# Editing a Nanobody Against a Clostridial KOW Domain-Containing Protein

The target is a KOW domain-containing protein from Clostridia.

Target sequence: MLRRGTVVVSLKGHDQGTLMCVLGVNEKAVLVCDGRERKLSKPKSKNPKHIRPLDRYLSEEQLRTDKQIRKALKLIAEE

Starting binder, a nanobody (VHH), numbered sequentially along the chain shown: QVQLVESGGGLVQPGRSLRLSCAASGYTFVSPRMAWYRQAPGKQRELVASIRLSGRTDYADSVKGRFTISRDNGKNTVYLQMNSLKPEDTAVYYCNVGYPDYWGQGTQVTVSS

This is the structural model for those sequences.
């Protein structure tokens, strides 16, 4: 189940193939950000069918700033 | 539970091409790293190619310019396009994903006249 901190990859759209993290989940949408185009202050709403999770999670400390999010996601993308 | 299933192996003549596929079942996560390894009789298993989510790829020197690894995150599948096959490429080819580490059962590739 998707939750705050879950790392996901985009399956559709202009951001296809990029990593993002989940900030929150509601009934039909997942709020995501990447600390780049989609910053903490302006997260994007994604359809759950358009993302796929990794078995990786960002801690609350890593979610504090856009810079920390970018760094964490870059490291995961290069593993 | 989790299974990686390779397909596309077979017997081909030198100079021909094969395309290997590996799909995961029982596992819904996208892995940061996917790879192909091979093992010829009497030899140790060796890395052939790997690909990361960043798009970075690595190849064994013996296959550079002839083999291409790719992945489809929507299908949770990794591919190996093998061109200009040589008898030295004869081996069992294994699919591998990392974090967590899973291995397929392998598919035989035989290159012989």
């Amino acid at each position: 189940m998707l939750r705050r901190g879950t790392v996901v990859v985009s399956l559709k759209g202009h951001d296809q193939g990029t990593l993002m993290c989940v900030l929150g989940v509601n009934e039909k949408a997942v709020l995501v950000c990447d600390g780049r185009e989609r910053k903490l202050s302006k997260p994007k709403s994604k359809n759950p069918k358009h993302i796929r999770p990794l078995d990786r999670y960002l801690s609350e400390e890593q979610l504090r700033t856009d810079k920390q999010i970018r760094k964490a996601l870059k490291l995961i993308a290069e593993e | 539970q989790v299974q990686l299933v390779e397909s596309g192996g077979g017997l081909v003549q030198p100079g021909r091409s094969l395309r290997l596929s590996c799909a995961a079942s029982g596992y819904t996560f996208v892995s940061p790293r996917m790879a192909w390894y091979r093992q010829a009789p009497g030899k140790q298993r060796e890395l052939v190619a790997s690909i990361r989510l960043s798009g970075r790829t690595d190849y064994a020197d013996s296959v550079k310019g002839r083999f291409t690894i790719s992945r489809d995150n929507g299908k949770n599948t990794v591919y190996l396009q093998m061109n200009s096959l040589k008898p030295e490429d004869t081996a069992v080819y294994y699919c591998n994903v990392g974090y967590p580490d899973y291995w397929g059962q392998g598919t035989q590739v035989t290159v012989s006249s």

Every effect reported here, like every structure, is computed: it rests on how a structure prediction model scores the interface, not on a measurement.

## P32->A with L53->K

If this binder is edited by P32->A and L53->K together, it is predicted to bind the target far less strongly. In the starting design, the incumbent here, P32 in CDR1 packs against target L54. L53 in CDR2 packs on target L19 and L54, and its backbone pairs with that of target A77. The mutant has no reliably predicted pose, so its new contacts cannot be read. Lysine places a charge where a greasy side chain sat, which may be costly, but the pair does not separate the two edits. The incumbent stays.

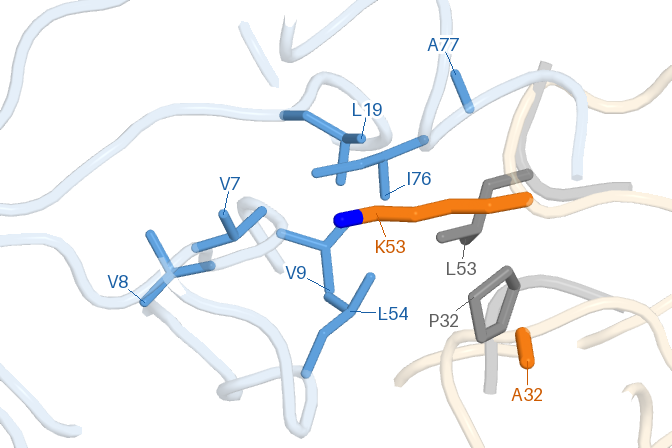
Close-up of P32->A and L53->K laid onto the earlier pose, old side chains gray, new ones orange and target residues blue, including L19, L54, I76 and A77. In every panel, a dashed line is a polar contact in that particular model; the text follows the consensus of the predictions, so the two can differ.

## F29->W with S54->R

Entry for the F29->W, S54->R mutant. Predicted verdict: a severely impaired binder. In the incumbent, F29 in CDR1 packs on target P53, L54 and D55. S54 in CDR2 is small but busy: it hydrogen-bonds with target A77 through both backbone and side chain, packs on A77 and E78, and hydrogen-bonds with E78. The model cannot place the mutant with confidence. Both new side chains are much bulkier, so crowding is a possible reason, though neither edit can be blamed alone. Neither is kept.

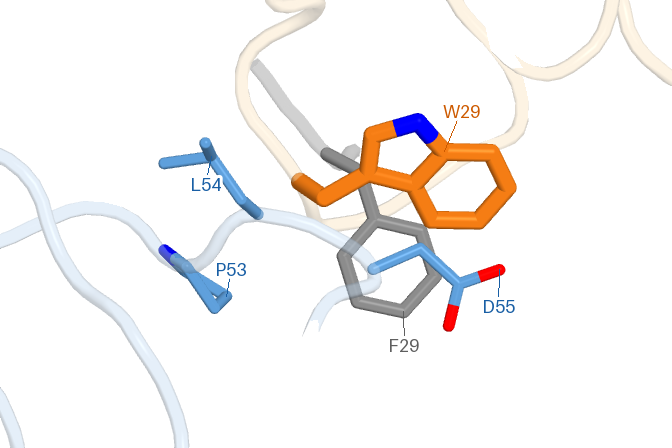
Close-up of F29->W laid onto the earlier pose, with target P53, L54 and D55.

## L53->S

Judged against the incumbent, L53->S is predicted to confer greatly diminished binding to the target. This edit stands alone, so the result belongs to position 53. Leucine's packing on target L19 and L54 is what a small, polar serine would be expected to lose, and that loss of greasy surface is the likely reason. The mutant's own pose is too uncertain to confirm it. L53 remains in the incumbent.

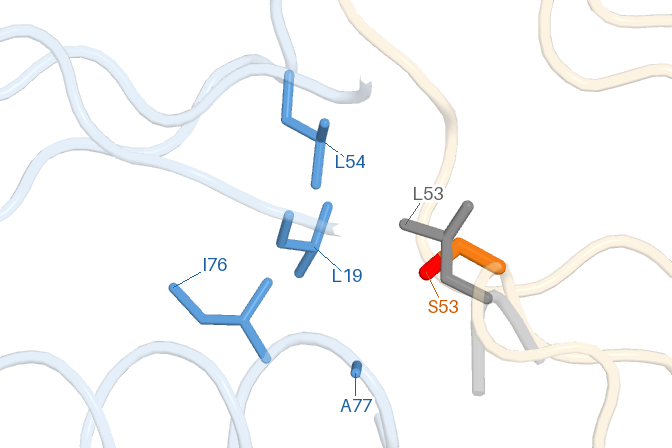
Close-up of L53->S laid onto the earlier pose, with target L19, L54, I76 and A77.

## G98->N

It is binding to the target that is assessed for the G98->N mutant; the mutant is predicted to bind far less strongly than the incumbent. G98 sits in CDR3 and makes no steady contact with the target, so there is no obvious interaction to lose. The prediction offers no trustworthy pose for N98 either. The contacts therefore leave this result unexplained, and G98 stays.

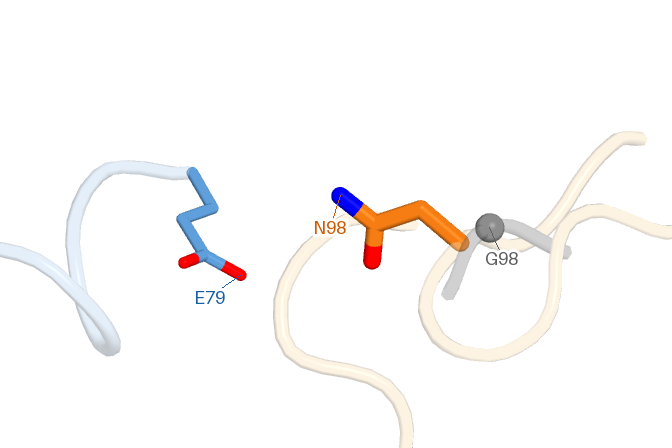
Close-up of G98->N, with target E79.

## V30->Y with S54->R

If this binder is edited by V30->Y and S54->R, it is predicted to bind the target far less strongly. V30 in CDR1 packs on target V9, R52 and L54, while its backbone pairs with that of target P53. S54 has the contacts with A77 and E78 described earlier. With both edits in place, the predicted complex is not dependable. Each swaps a compact side chain for a large one, which may not fit, but the pair leaves their shares unknown. The incumbent is unchanged.

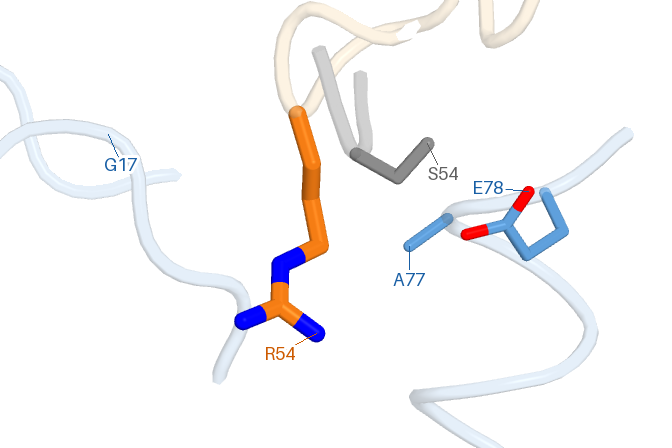
Close-up of S54->R laid onto the earlier pose, with target G17, A77 and E78.

## P32->V

Entry for the P32->V mutant. Predicted verdict: a severely impaired binder. Valine is greasy, as proline is, so it might seem able to preserve the packing on target L54. Yet no pose emerges that can be trusted. One possible reason is that proline's ring stiffens the CDR1 backbone in a way valine cannot, though the contacts do not show this. P32 stays in the incumbent.

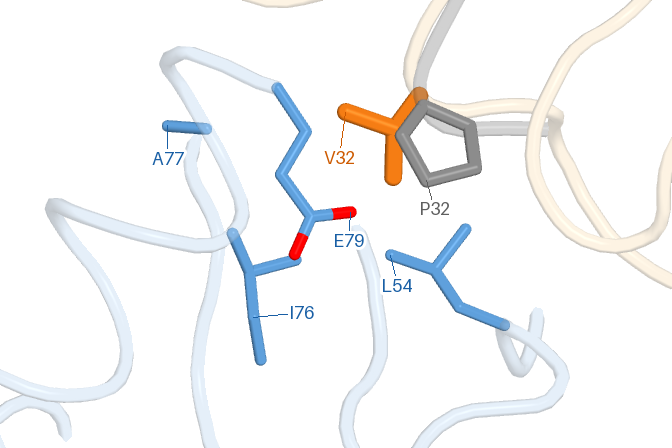
Close-up of P32->V, with target L54, I76, A77 and E79.

## F29->Y with R52->K

Judged against the incumbent, F29->Y with R52->K is predicted to confer improved binding to the target. Y29 keeps F29's packing on target P53, L54 and D55, and its side chain adds a hydrogen bond to the backbone of target M1. In CDR2, the binder's R52 hydrogen-bonds to the backbone of target E78 and E79; K52 keeps only the bond to E78, while still packing on both. Elsewhere, the binder's R33 loses its packing on E79. The tyrosine hydroxyl's added polar contact is a plausible source of the gain, but the edits are not tested apart. Both carry forward, and this mutant becomes the incumbent.

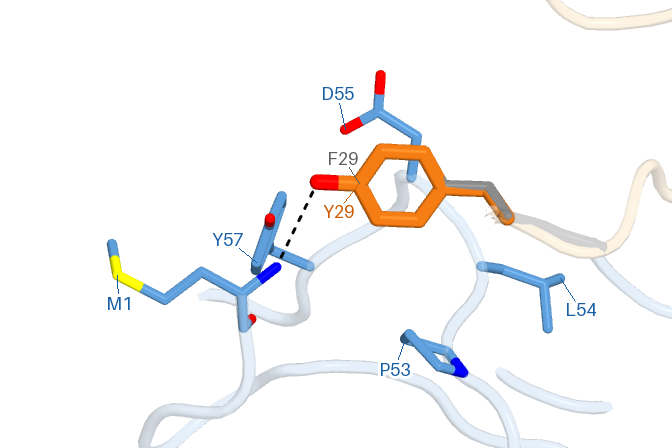
Close-up of F29->Y, with target M1, P53, L54, D55 and Y57.

## V30->L with R33->N

It is binding to the target that is assessed for the V30->L, R33->N mutant; the mutant is predicted to bind far less strongly than the incumbent. V30 packs on target V9, R52 and L54, whereas R33 now has only a marginal contact with target E79. The new pose is unreliable. Leucine is greasy but larger than valine, and asparagine gives up arginine's positive charge near an acidic residue; either might matter, and the pair cannot say which. Both edits are dropped.

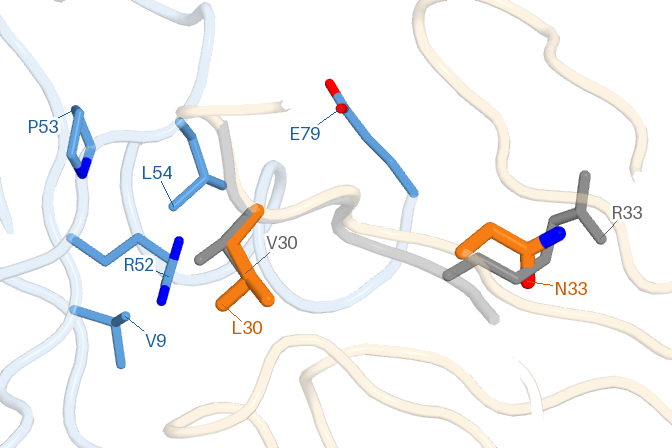
Close-up of V30->L and R33->N, with target V9, R52, P53, L54 and E79.

## S54->K

If this binder is edited by S54->K, it is predicted to bind the target far less strongly. In the incumbent, S54 pairs backbone to backbone with target A77, packs on A77 and E78, and hydrogen-bonds with E78. A lysine could in principle attract acidic E78, but the mutant yields no convincing pose. The likely problem is size: a long side chain replaces a very small one at a closely contacted spot. S54 stays.

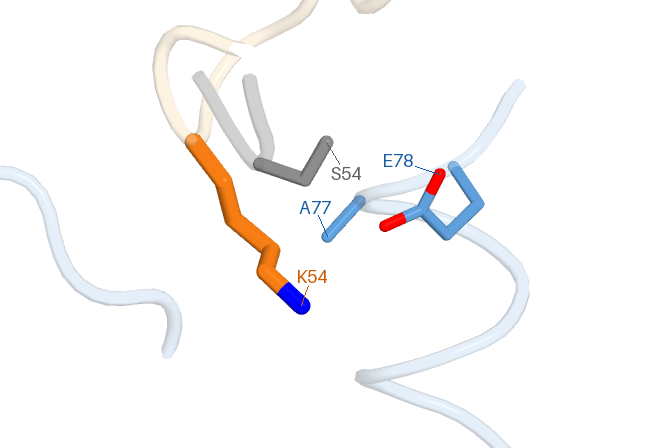
Close-up of S54->K laid onto the earlier pose, with target A77 and E78.

## Y29->N

Entry for the Y29->N mutant. Predicted verdict: an impaired binder, by a clear rather than drastic margin. Here the pose can be read. N29 still packs on target P53 and L54, but it loses the packing on D55 and the side-chain hydrogen bond to the backbone of M1. Asparagine is polar but smaller and not aromatic, so reduced contact is a reasonable explanation. The incumbent keeps Y29.

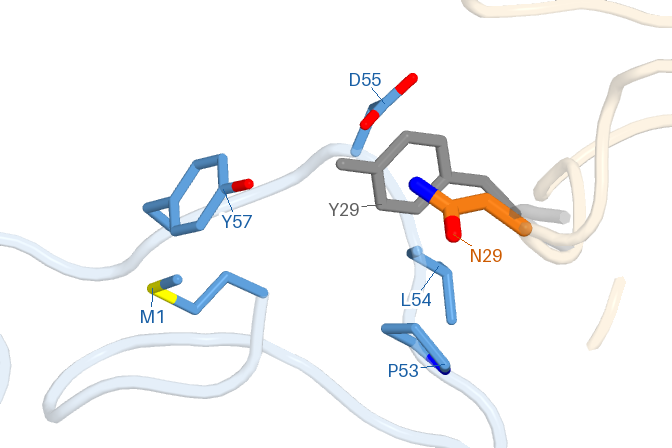
Close-up of Y29->N, with target M1, P53, L54, D55 and Y57.

## Y99->R

Judged against the incumbent, Y99->R is predicted to confer improved binding to the target. Y99 in CDR3 packs on target E79. R99 keeps that packing and adds a salt bridge with the same residue. There are costs: R99 lies close to the like-charged R56 of the target, and the backbone hydrogen bond from the binder's N73 to target R52 disappears. The attraction between arginine and glutamate probably outweighs them. R99 is carried forward in the new incumbent.

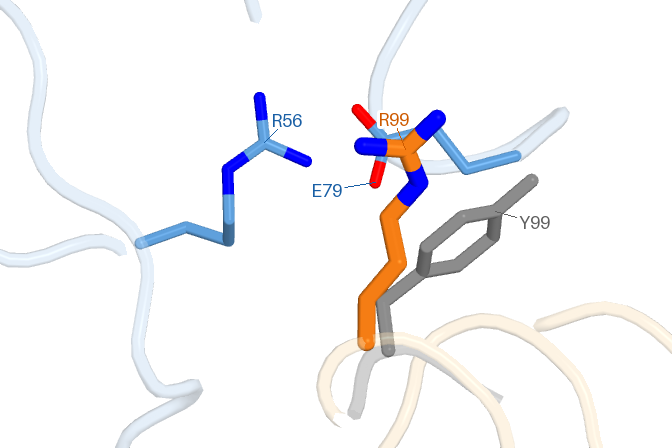
Close-up of Y99->R, with target R56 and E79.

## Y29->G with R99->W

It is binding to the target that is assessed for the Y29->G, R99->W mutant; the mutant is predicted to bind far less strongly than the incumbent. Glycine has no side chain with which to replace Y29's packing on P53, L54 and D55 or its bond to M1. Tryptophan has no charge with which to keep R99's salt bridge to target E79. These losses fit the outcome, but the predicted pose is unsettled and the shares stay unknown. Both edits are discarded.

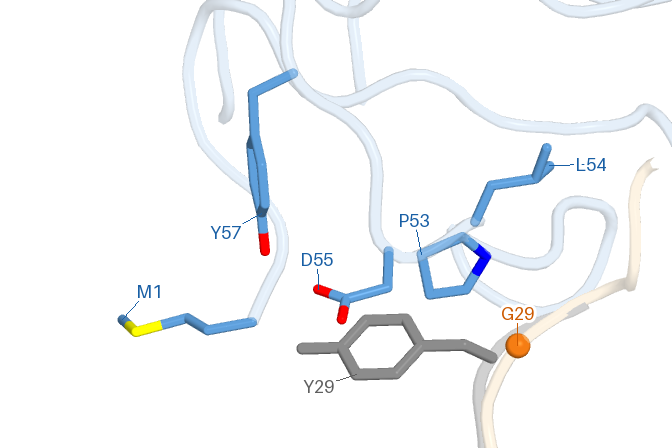
Close-up of Y29->G, with target M1, P53, L54, D55 and Y57.

## G98->N, on the current incumbent

If this binder is edited by G98->N, now alongside Y29, K52 and R99, it is predicted to bind the target more strongly. The side chain of N98 hydrogen-bonds to the backbone of target E79, where G98 had no steady contact. Nearby, K52 gains a salt bridge with target E78 but loses its packing on E79. The added polar contacts may account for the gain. The same edit failed in the starting design, so its value appears to depend on the surrounding residues, though which of them matters is not shown. N98 joins the incumbent.

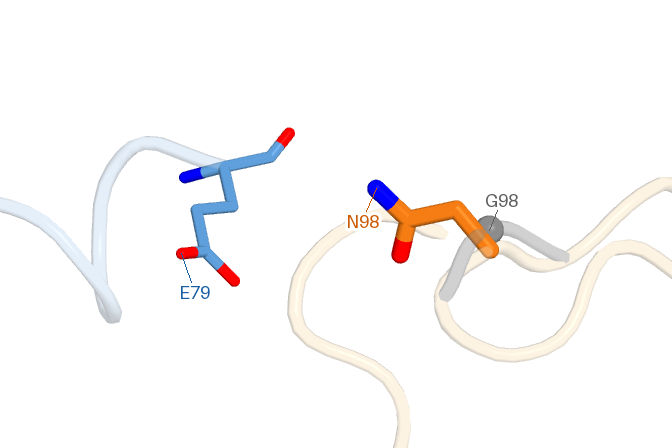
Close-up of G98->N, with target E79.

## L53->E

Entry for the L53->E mutant. Predicted verdict: a severely impaired binder. L53 now packs on target L54 and A77 and keeps its backbone pairing with A77. The mutant's placement is not credible enough to read. Glutamate puts a negative charge where a greasy side chain was, a likely penalty that agrees with the earlier failure of serine here. L53 stays.

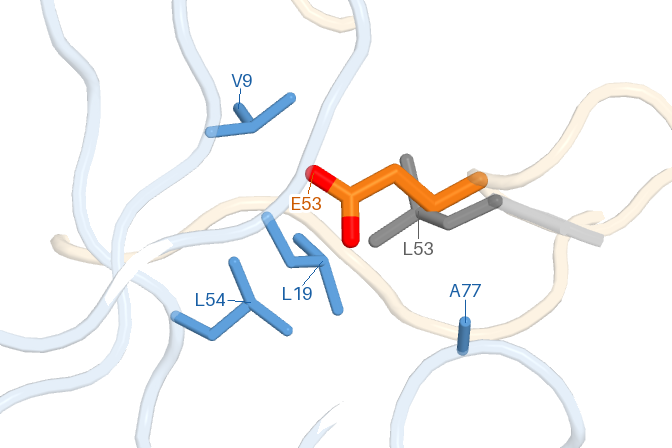
Close-up of L53->E laid onto the earlier pose, with target V9, L19, L54 and A77.

## S54->R

Judged against the incumbent, S54->R is predicted to confer greatly diminished binding to the target. R54 holds no steady contact with the target, so S54's backbone pairing with A77, its packing on A77 and E78, and its hydrogen bond with E78 all go. L53 regains packing on target L19, which does not compensate. Arginine's bulk is the probable cause, as with lysine. Since this edit alone is harmful here, the earlier pairs containing it say little against W29 or Y30. The incumbent stands.

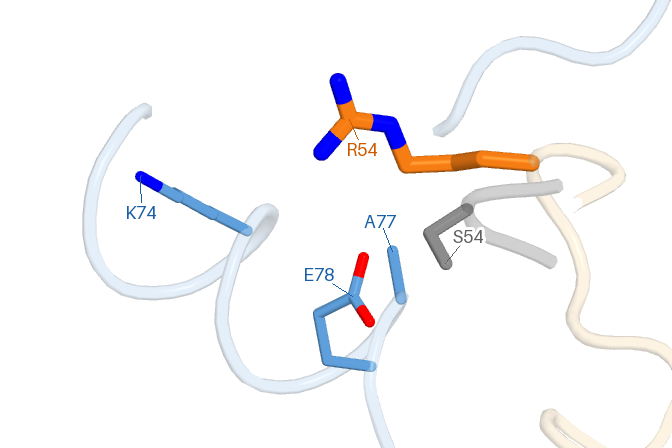
Close-up of S54->R, with target K74, A77 and E78.

## S54->V with R99->D

It is binding to the target that is assessed for the S54->V, R99->D mutant; the mutant is predicted to bind far less strongly than the incumbent. Valine lacks the hydroxyl with which serine can hydrogen-bond. Aspartate reverses the charge at position 99, so the salt bridge with target E79 would give way to repulsion. Either change could hurt, but the pose is doubtful and the edits are not separated. Neither is retained.

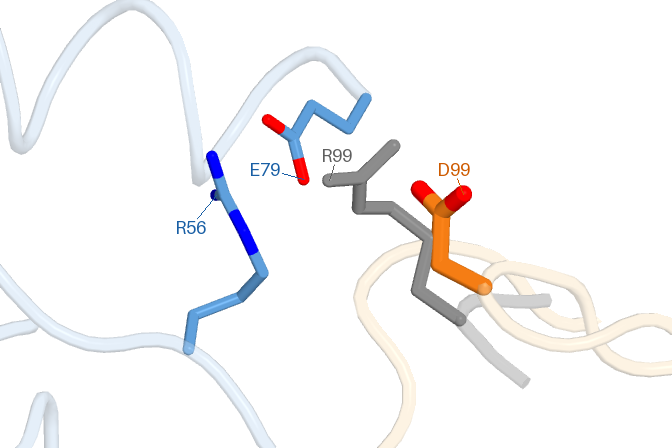
Close-up of R99->D laid onto the earlier pose, with target R56 and E79.

## P32->I with S54->A

If this binder is edited by P32->I and S54->A, it is predicted to bind the target far less strongly. P32 now packs on target L54 and E79, and S54 retains its contacts with A77 and E78. Isoleucine is greasy but lacks proline's ring, while alanine is small but lacks serine's hydroxyl. Either loss could contribute; with no secure pose, the pair leaves the question open. The incumbent keeps both original residues.

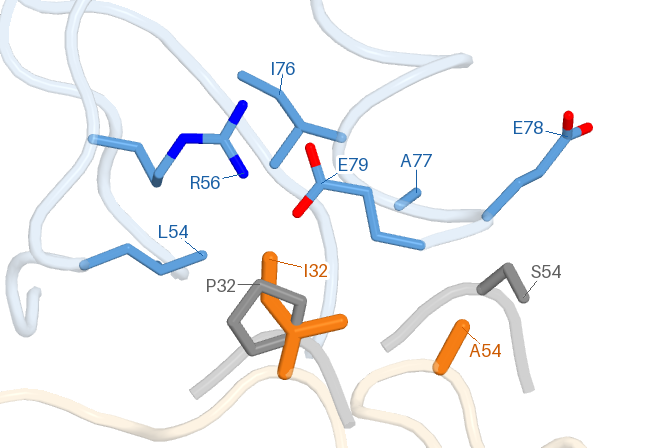
Close-up of P32->I and S54->A, with target L54, R56, I76, A77, E78 and E79.

## T28->F

Entry for the T28->F mutant. Predicted verdict: an equivalent binder. T28 in CDR1 contacts target R52 through a backbone hydrogen bond, which F28 keeps. The phenylalanine also packs on target M1 and P53, yet this extra contact brings no clear predicted gain, and the contacts do not reveal why. The edit is not carried forward, so T28 remains.

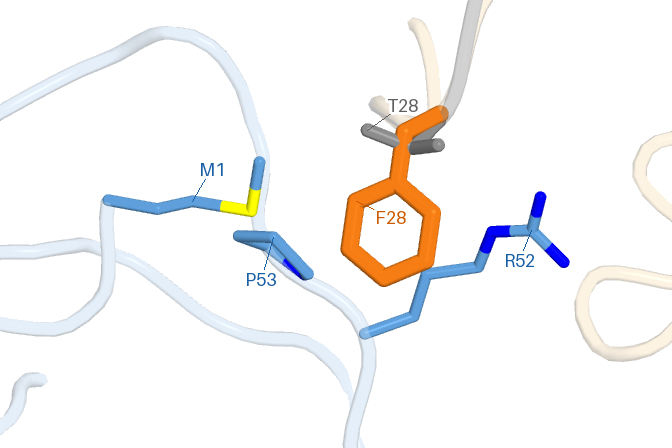
Close-up of T28->F, with target M1, R52 and P53.

## P32->I

Judged against the incumbent, P32->I alone is predicted to confer greatly diminished binding to the target. I32 packs on L54 and E79 as P32 does, and adds I76. Meanwhile V30 loses its packing on target L54, and K52 loses both its packing on E78 and its salt bridge there. The larger side chain may disturb its neighbours, and the loss of proline's rigidity may also matter. This edit alone is enough to do harm, so the earlier pair leaves S54->A unresolved. P32 stays.

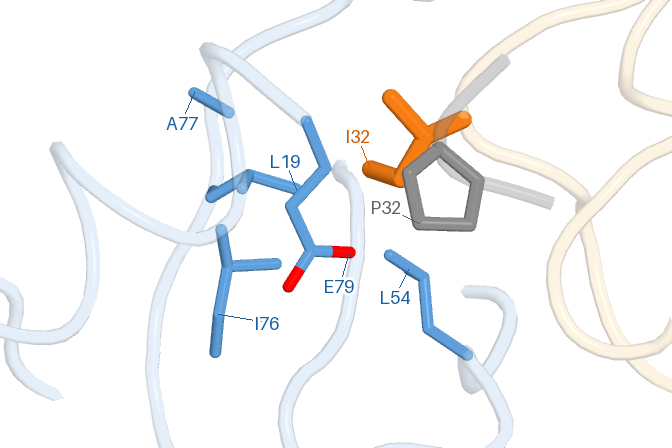
Close-up of P32->I, with target L19, L54, I76, A77 and E79.

## The final design

The overall best is the incumbent carrying F29->Y, R52->K, Y99->R and G98->N. It is predicted to bind far more strongly than the starting design.

Final binder sequence: QVQLVESGGGLVQPGRSLRLSCAASGYTYVSPRMAWYRQAPGKQRELVASIKLSGRTDYADSVKGRFTISRDNGKNTVYLQMNSLKPEDTAVYYCNVNRPDYWGQGTQVTVSS

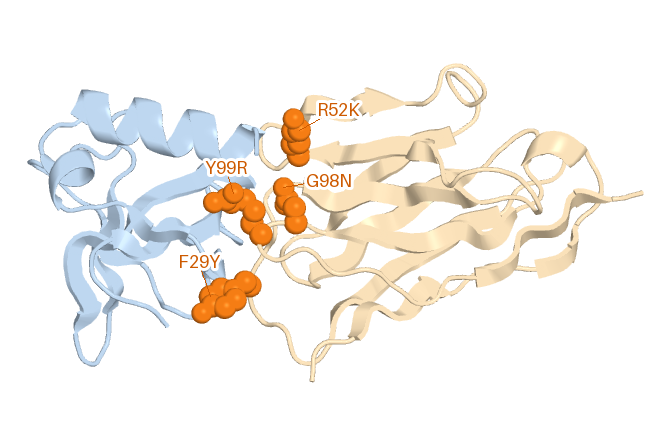
The whole final complex, target pale blue and binder pale orange, with the side chains that differ from the start as orange spheres.

## What this target wants from a binder

The predictions favor a compact, greasy CDR1 and CDR2 core against target L54 and its neighbours. Position 53 favors leucine: serine and glutamate each fail alone, and lysine fails in a pair. Position 32 favors proline itself; valine and isoleucine fail alone despite being greasy. V30 sits well in the final interface, but its replacements were tried only in pairs, so its strictness is uncertain.

Position 29 favors a large aromatic side chain with a hydroxyl, able to pack on P53, L54 and D55 and reach the backbone of M1. Asparagine is predicted to be weaker, while the advantage of tyrosine over phenylalanine was never isolated from R52->K. Position 28 tolerates phenylalanine without clear benefit.

At target A77 and E78, position 54 favors a small serine that can hydrogen-bond. Avoid lysine and arginine there; valine and alanine remain unresolved because they came only in pairs.

The target's acidic end, E78 and E79, favors positive or hydrogen-bonding partners placed with care. K52 and the binder's R56 form salt bridges with E78, R99 forms one with E79, and N98 bonds to the backbone of E79. Yet a positive charge is no help at position 54, and N98 is favored only in the later background. A promising edit can therefore merit another trial once its surroundings change.